Antibody substitutions against a Kangiella CASTOR ACT domain-containing protein

Target, a CASTOR ACT domain-containing protein from Kangiella: MDKKPHLKLLDAQFDVHRLLSMTDLEDLQGSWFLSSTDEELSLVCEAINRDLLKDTVQKSELGWRAIKVAGPLDFNLTGIIAGISQVLAEAEIPIFVVSTFDTDYVLVKERKLAEALVVLKKAGYVFV

Starting Fv, with heavy (HC) and light (LC) chains each numbered sequentially: VH: QVQLVQSGAEVKKPGASVKVSCKASGYTLDSASVNWVRQAPGQGLEWMGWIHLNMGKADYAQKVQGRVTMTADTSTSTAYMDLRSLRSDDTAVYYCARIAWDTTGSGLAVWGQGTTVTVSS VL: DIVMTQTPLSLSVTPGQPASISCKSSQSLLNRFGDYDLYWYLQKPGQPPQLLIYEYDRRASGVPDRFSGSGSGTDFTLKISRVEAEDVGIYYCMQDLNDKKTFGQGTKVEIK

Folding the sequences together gives this model.
């Protein structure tokens, strides 16, 4: 029995930023994720926002692609990220994971995308 | 189009202080960080530290810690580097530099023209 | 502090020929994202430095494709596939792993 969710490769390129401040976040376009802690402001957003983020960025890691966990999500969801992460870790592909209320996103560097797709497909993941 | 314009050359005696300015031209430098890099004659580049213009937060290279203060005036989009207790080996060209977000990630892509500081007795 | 060591310190190249500059760090520059916080700059005579390569292998805007960066761990290389007269100057590597930047000593590139 195949226990693997379908995956969807998002069209947009994403960037990961360490921000100096919350300035300009109201005008972000497309998808974005913010982590605010006592130690950092970390923003993951679509690359179309590069111009908007002018002087608020302290440091960046550019050029990511997002693999979204897609439906159907009617199986028990235990271990979904663990399974994906294990396949990518065994191929020595660095990842950045964002979990939301409804789903998970696994980000890989653009330069590693082709390799990531190959190993995930070999492991039985279906891309929709 | 965005430029960093620095104050003019300075000649100082040992023990004095120097304050170099770095002003954004063409755009406001509201929340940028400004890095300072110096270059002694015939020598390589040496990072001195940086300041965040809006937050007033600064961090300095170990070699100049205690002798340097970096400040900013956001109303004029101007950063300053104040180096105290000058010695002859502080003779250098002093550059301000910042990232240009759209091309560099966190690399220093926008540089001022440099300010020559000469320390001689 | 992370020490950056460049070799050679001076390089004389026939126009149109390739050039290669090595930069070695005293510790790995690998960050948590699987990338390297290594940068290359060119300082042309009488000018401030200009950024050539960021995140070890990505060309800055406007940099010709004859420039390429590569490397891993502690060993990094800048290559110029065909050196042109405008490429004369001093090349520096820089690390930014812990937000305390350090530069290599520089490599002077001259045309024969």
């Amino acid at each position: 029995m195949d226990k693997k969710p379908h995956l969807k490769l998002l069209d947009a390129q994403f960037d990961v930023h360490r921000l100096l401040s919350m300035t300009d976040l109201e005008d972000l376009q497309g998808s974005w994720f913010l982590s605010s802690t006592d130690e950092e402001l970390s923003l993951v957003c679509e690359a179309i926002n590069r111009d908007l983020l002018k002087d608020t960025v302290q440091k960046s890691e550019l050029g990511w692609r997002a693999i979204k966990v897609a439906g159907p999500l009617d199986f028990n969801l235990t271990g979904i990220i663990a399974g994906i992460s294990q396949v990518l870790a065994e191929a020595e592909i660095p990842i950045f994971v964002v979990s939301t209320f409804d789903t998970d996103y696994v980000l890989v560097k653009e330069r590693k995308l082709a390799e990531a797709l190959v190993v995930l497909k070999k492991a039985g993941y279906v891309f929709v | 189009q965005v430029q960093l314009v620095q104050s003019g050359a300075e000649v100082k005696k040992p023990g004095a202080s120097v304050k170099v300015s770095c002003k954004a031209s063409g755009y406001t430098l509201d929340s940028a960080s400004v890095n300072w890099v110096r270059q002694a004659p015939g020598q390589g580049l040496e990072w001195m530290g940086w300041i965040h213009l809006n937050m007033g937060k600064a961090d300095y290279a170990q070699k100049v810690q205690g002798r340097v203060t970096m400040t900013a005036d956001t109303s004029t989009s101007t950063a300053y580097m104040d180096l105290r207790s000058l010695r002859s080996d502080d003779t250098a060209v002093y550059y301000c530099a910042r990232i240009a977000w759209d091309t560099t990630g966190s690399g220093l892509a926008v540089w001022g023209q440099g300010t020559t500081v000469t320390v001689s007795s | 502090d992370i020490v950056m060591t460049q070799t050679p310190l001076s390089l004389s190249v026939t126009p149109g020929q390739p050039a290669s500059i090595s930069c070695k760090s005293s510790q790995s520059l690998l960050n948590r994202f699987g990338d390297y916080d290594l940068y290359w700059y060119l300082q042309k005579p009488g000018q401030p430095p200009q950024l050539l390569i960021y995140e070890y292998d990505r060309r800055a805007s406007g940099v010709p494709d004859r420039f390429s960066g590569s490397g891993s761990g502690t060993d990094f290389t800048l290559k110029i596939s065909r050196v042109e007269a405008e490429d004369v100057g001093i090349y520096y590597c820089m690390q930014d792993l812990n937000d305390k930047k350090t530069f290599g000593q520089g490599t002077k590139v001259e045309i024969k």

All structures and binding effects described here were computed, and none was tested experimentally.

1. The first step combined HC M55→Y and W101→E with LC D35→L and D57→Y. The methionine lay against target L20 and the tryptophan against target D51 and K54, while both aspartates paired with target R111, and LC D35 also with target K109. There was reason to expect much weaker binding, so the starting Fv remained the working design. The variant could not be placed reliably, but giving up packing and salt bridges together may have been too costly.

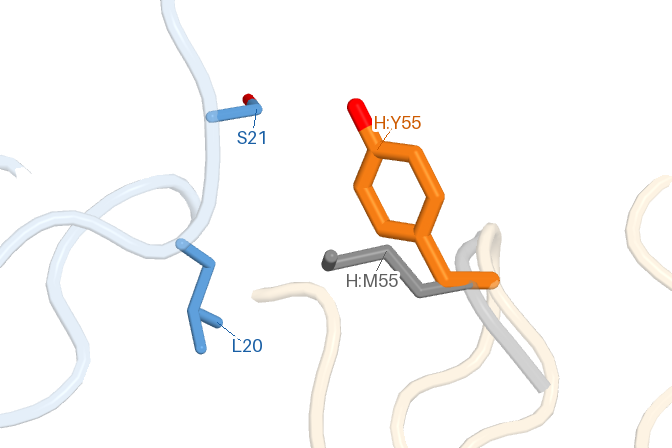
HC M55→Y overlaid on the earlier pose near target L20 and S21, with the old side chain gray, the new one orange and target residues blue. Dashes in these pictures mark polar contacts in a single prediction; the text counts only contacts that most of the models share.

2. Next came HC S31→K and A100→S. The serine grazed target L20, D55 and T56, and the alanine had no stable contact. The variant was predicted to bind about as well as the working design and was not kept. The lysine paired with target D24 and lay against D55 and T56, gains perhaps offset by the cost of desolvating and ordering a flexible side chain.

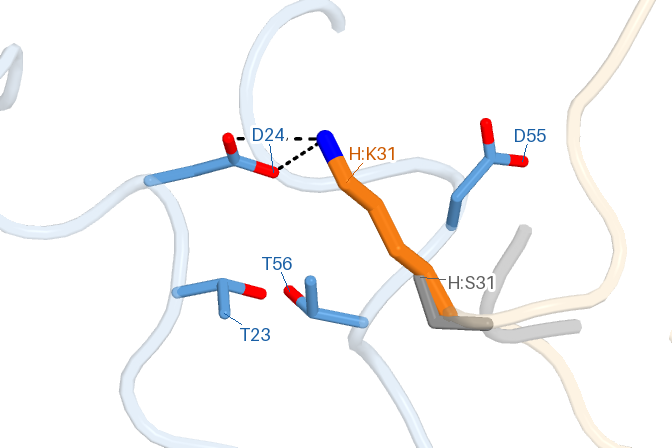
HC S31→K with target T23, D24, D55 and T56.

3. HC R98→G was combined with LC D37→S, Y56→F and D99→N. The arginine had paired with target D55, both aspartates with target K59, and LC D99 also with target R18; the tyrosine only brushed target R111. Predicted affinity fell far below that of the working design. No dependable pose emerged, though removing three charged partners at once was a plausible cause.

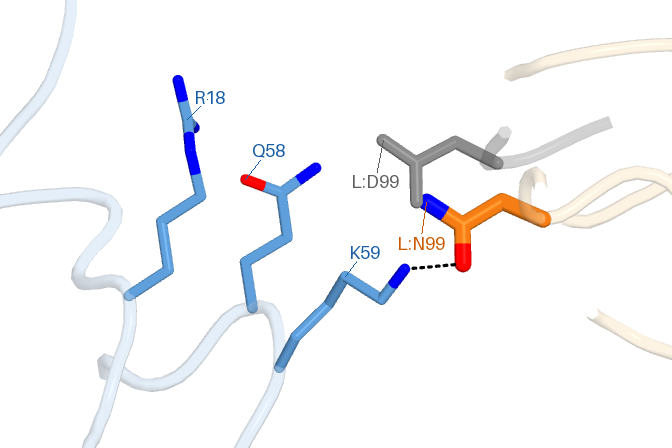
LC D99→N with target R18, Q58 and K59.

4. This step made LC F33→Y and D35→E. The phenylalanine nestled among target V16, E61, W64 and F96, and the aspartate bridged target K109 and R111 close to E61. In the model, the pair hurt binding and was dropped. With no reliable pose, the contacts could not say whether the added hydroxyl or the longer acid was responsible.

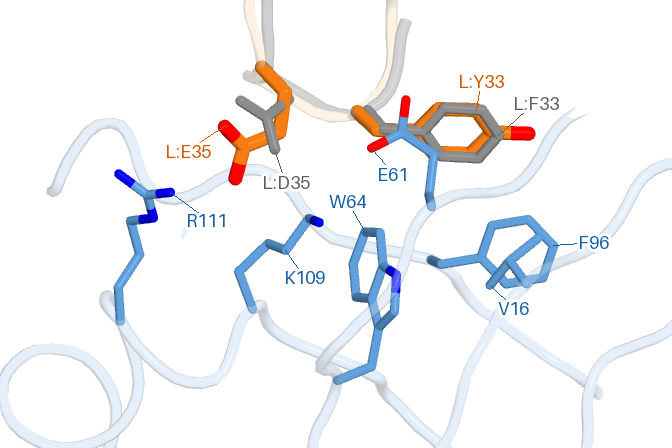
LC F33→Y and D35→E with target V16, E61, W64, F96, K109 and R111.

5. HC A100→S, W101→Y and D102→V came with LC L97→Y. Of the old residues, only the tryptophan made substantial contact, against target D51 and K54. Predicted binding went up, and this became the working design. The pose shifted, setting HC Y101 against target K59, S60 and L62 and letting HC H52 hydrogen-bond to the target V57 backbone, while LC D37 lost its bridge to target K59. The reseating probably helped, although no single substitution could be credited.

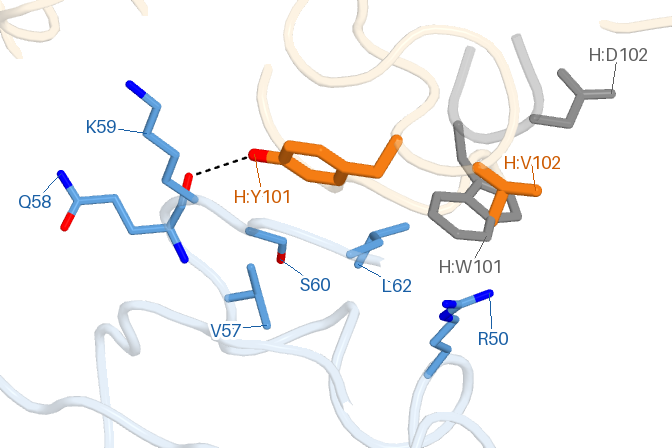
HC W101→Y and D102→V with target R50, V57, Q58, K59, S60 and L62, the old binder overlaid on the new pose.

6. HC S33→L and H52→N followed. The serine skimmed target Q58; the histidine touched target L20 and D55 and bonded to the D55 and V57 backbone. The computed verdict was an improved binder, and both were carried forward. HC L33 now rested on target Q58, HC N52 kept the target L20 contact and D55 backbone bond, and HC Y101 traded target K59 for K54 and V57. Leucine may have filled space that serine left open, with the smaller asparagine accommodating it.

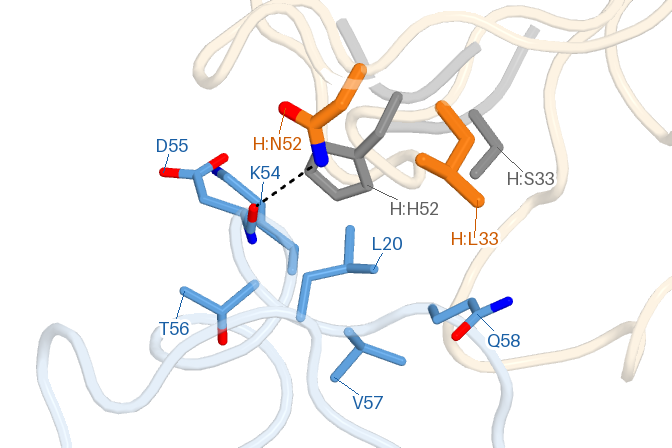
HC H52→N and S33→L with target L20, K54, D55, T56, V57 and Q58.

7. HC N52→D, N54→T and S106→D were joined by LC D57→W. Both asparagines had hydrogen-bonded to target D55, the serine brushed target K59, and the aspartate paired with target R111. The model gave reason to expect weaker binding, and the set was discarded. HC T54 bonded to the target D55 backbone, but HC D52 did not, and LC W57 made no lasting contact. Losing a hydrogen-bond donor and a salt bridge probably outweighed the new contact between HC D106 and target K59.

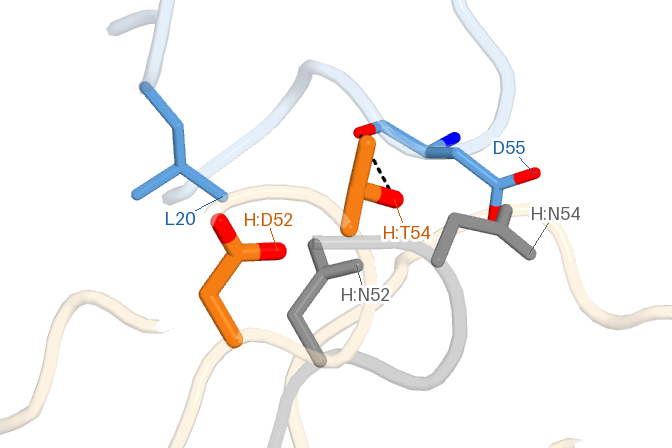
HC N52→D and N54→T with target L20 and D55.

8. HC A32→S accompanied LC D35→S and R58→Y. The alanine shared a backbone hydrogen bond with target K54, the aspartate bridged target K109 but lay near E61, and the arginine sat close to target K109 and R111. This variant was predicted to be a stronger binder and became the working design. HC S32 added hydrogen bonds to target D55 and the K54 backbone, LC Y58 lay against and bonded to target R111, and LC S35 made no stable contact. HC T104 and G105 also gained bonds to the target backbone at L62 and S60. Both the added bonds and relief of like-charge repulsion could have contributed.

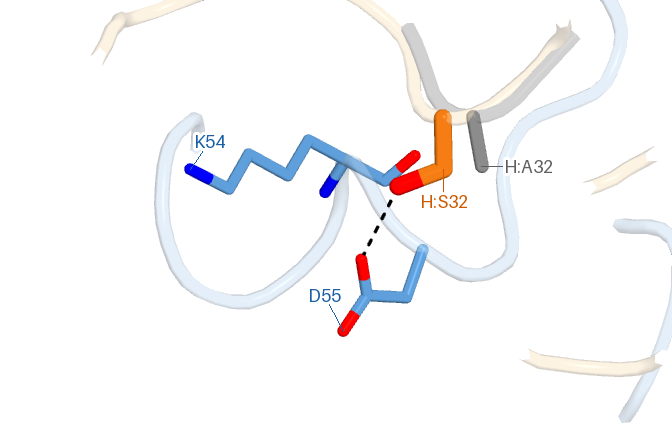
HC A32→S with target K54 and D55.

9. HC S31→K and V34→I were tried with LC D37→Y. The serine grazed target K54, the aspartate grazed target K59, and the valine had no persistent contact. Modelled affinity decreased relative to the working design, which stayed in place. LC Y37 lay against target K59 and bonded to E61, but HC S32 lost bonds to target K54 and D55, and HC W50 left target Q58, apparently a poor exchange.

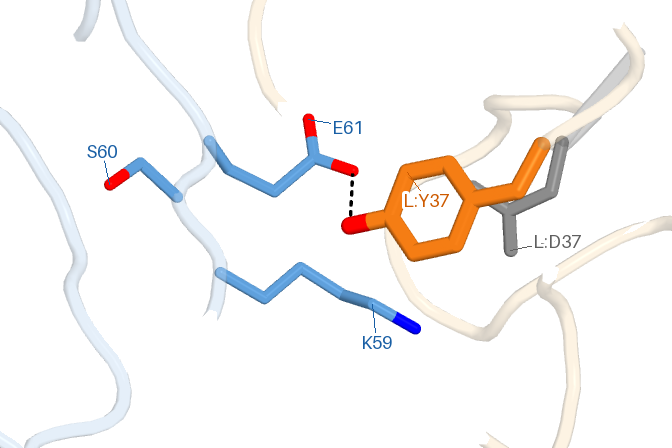
LC D37→Y with target K59, S60 and E61.

10. HC S31→K and LC D37→Y, at the same lightly engaged positions, were then combined with HC N54→P, replacing an asparagine bonded to target D55. The combination was computed to hurt binding and was set aside. In a shifted pose, HC K31 paired with target D24 and HC P54 touched target L20. HC S32 again lost bonds to target K54 and D55, which may have mattered more.

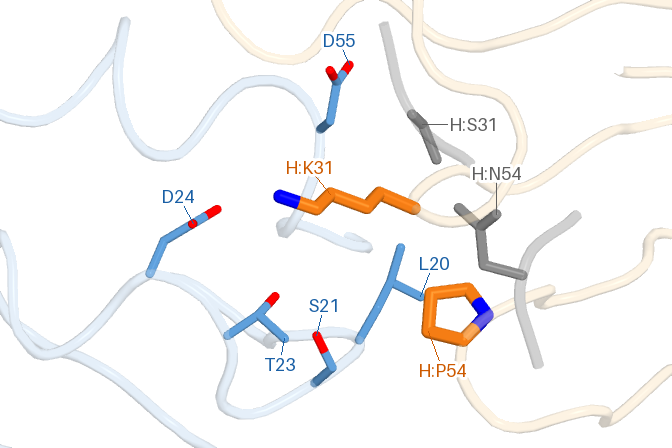
HC S31→K and N54→P with target L20, S21, T23, D24 and D55, the old binder overlaid on the new pose.

11. HC S31→K and LC D37→Y were made without a third substitution, replacing glancing contacts with target K54 and K59. Predicted binding was sharply down, and the working design stood. The lysine reached target D24 and the tyrosine target K59, but the pose moved and the same HC S32 bonds broke. By comparison, HC V34→I and N54→P had each apparently softened the pair's damage.

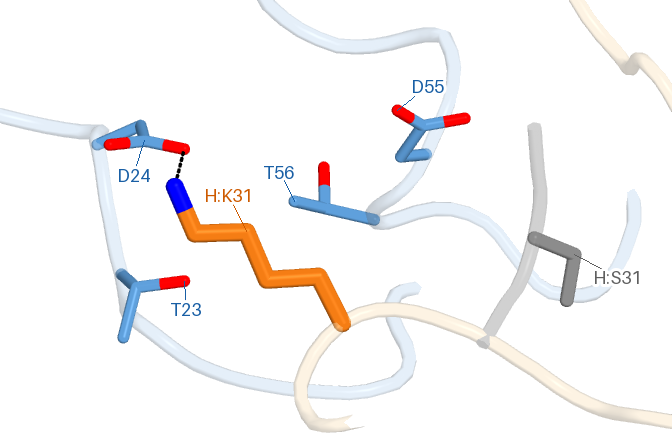
HC S31→K with target T23, D24, D55 and T56, the old binder overlaid on the new pose.

12. HC S32→Y, L33→F and T103→Y came with LC D99→Q. On the target, the serine had held K54 and D55, the leucine touched Q58, the threonine skimmed L62, and the aspartate bridged R18 and K59. The predicted verdict was a severely impaired binder, and nothing was kept. No trustworthy pose was found, so crowding by three aromatic rings and loss of the salt bridges remained conjectures.

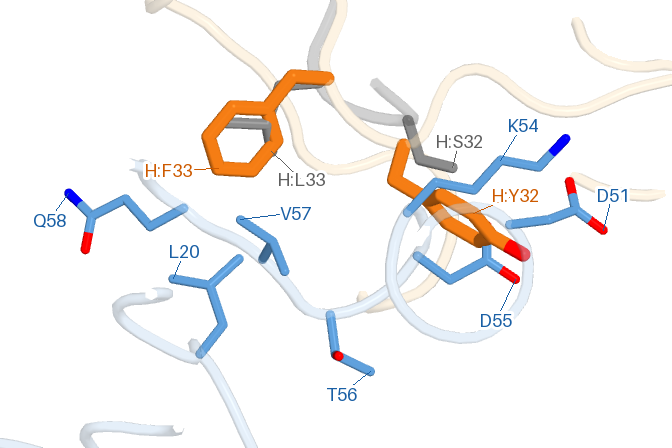
HC S32→Y and L33→F overlaid on the earlier pose, with target L20, D51, K54, D55, T56, V57 and Q58.

13. HC G107→D was combined with LC Y36→N and D37→Y. Only LC D37 had reached the target, lightly at K59. There was reason to expect far weaker binding, and the variant was dropped. LC Y37 bonded to target E61, while HC S32 lost its bond to target D55 and HC W50 left target Q58. Every variant with this tyrosine had disturbed HC S32, suggesting that it unseated the heavy chain, though it was never tested alone.

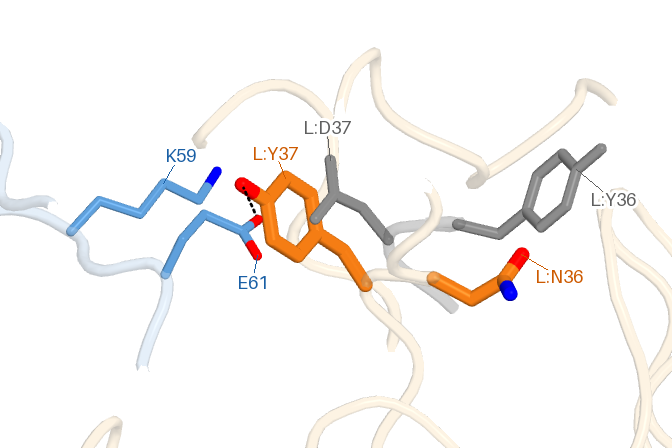
LC D37→Y and Y36→N with target K59 and E61.

14. HC L33→W went with LC F33→L, G34→I and D37→E. On the target, the leucine had touched Q58 and the phenylalanine V16, E61, W64 and F96, while the glycine and aspartate brushed P94 and K59, respectively. The variant was modelled as a much weaker binder than the working design and was not retained. LC L33 kept the same neighbours, LC I34 met target P94, and LC E37 bridged target K59 but approached E61. HC W33 moved onto target L20 as HC W50 lost target L20 and Q58, and HC S32 lost a bond to target K54, so added bulk may have displaced useful contacts.

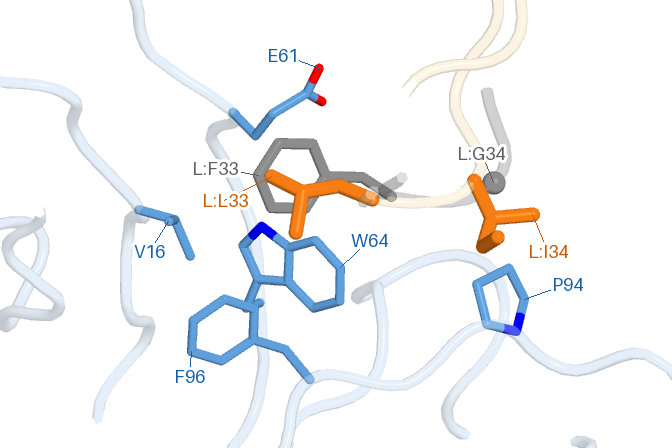
LC F33→L and G34→I with target V16, E61, W64, P94 and F96.

The best design came from step 8 and carried the substitutions of steps 5, 6 and 8. It was predicted to bind far better than the start, with moderate confidence in its modelled interface.

Its sequence: VH: QVQLVQSGAEVKKPGASVKVSCKASGYTLDSSLVNWVRQAPGQGLEWMGWINLNMGKADYAQKVQGRVTMTADTSTSTAYMDLRSLRSDDTAVYYCARISYVTTGSGLAVWGQGTTVTVSS VL: DIVMTQTPLSLSVTPGQPASISCKSSQSLLNRFGSYDLYWYLQKPGQPPQLLIYEYDYRASGVPDRFSGSGSGTDFTLKISRVEAEDVGIYYCMQDYNDKKTFGQGTKVEIK

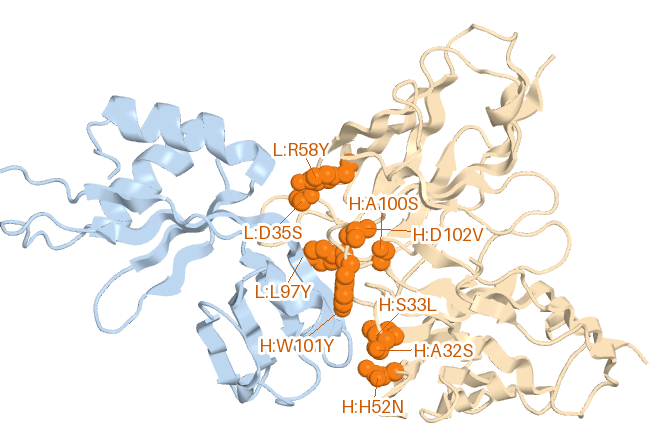
The final complex, with the target pale blue, the binder pale orange and side chains that differ from the start as orange spheres.

The predictions favored compact hydrogen-bond donors facing target K54 and D55, supplied by HC S32, N52 and N54. They favored hydrophobic HC L33, W50 and M55 across target L20, T56 and Q58, with HC Y101 against target K54 and V57, and HC T104 and G105 bonded to the target backbone. On the light chain, the preferred design had aromatic LC F33 against target V16, W64 and F96, acidic LC D96 and D99 at the target R18 and K59 patch, and LC D57 with neutral LC Y58 at target R111. Although substitutions came in groups, the predictions argued against like charges near target E61 or R111, removing the acids at LC 57 and 99, aromatic bulk at HC 32, HC 33 or LC 37, and new contacts gained at the expense of the HC S32 hydrogen bonds.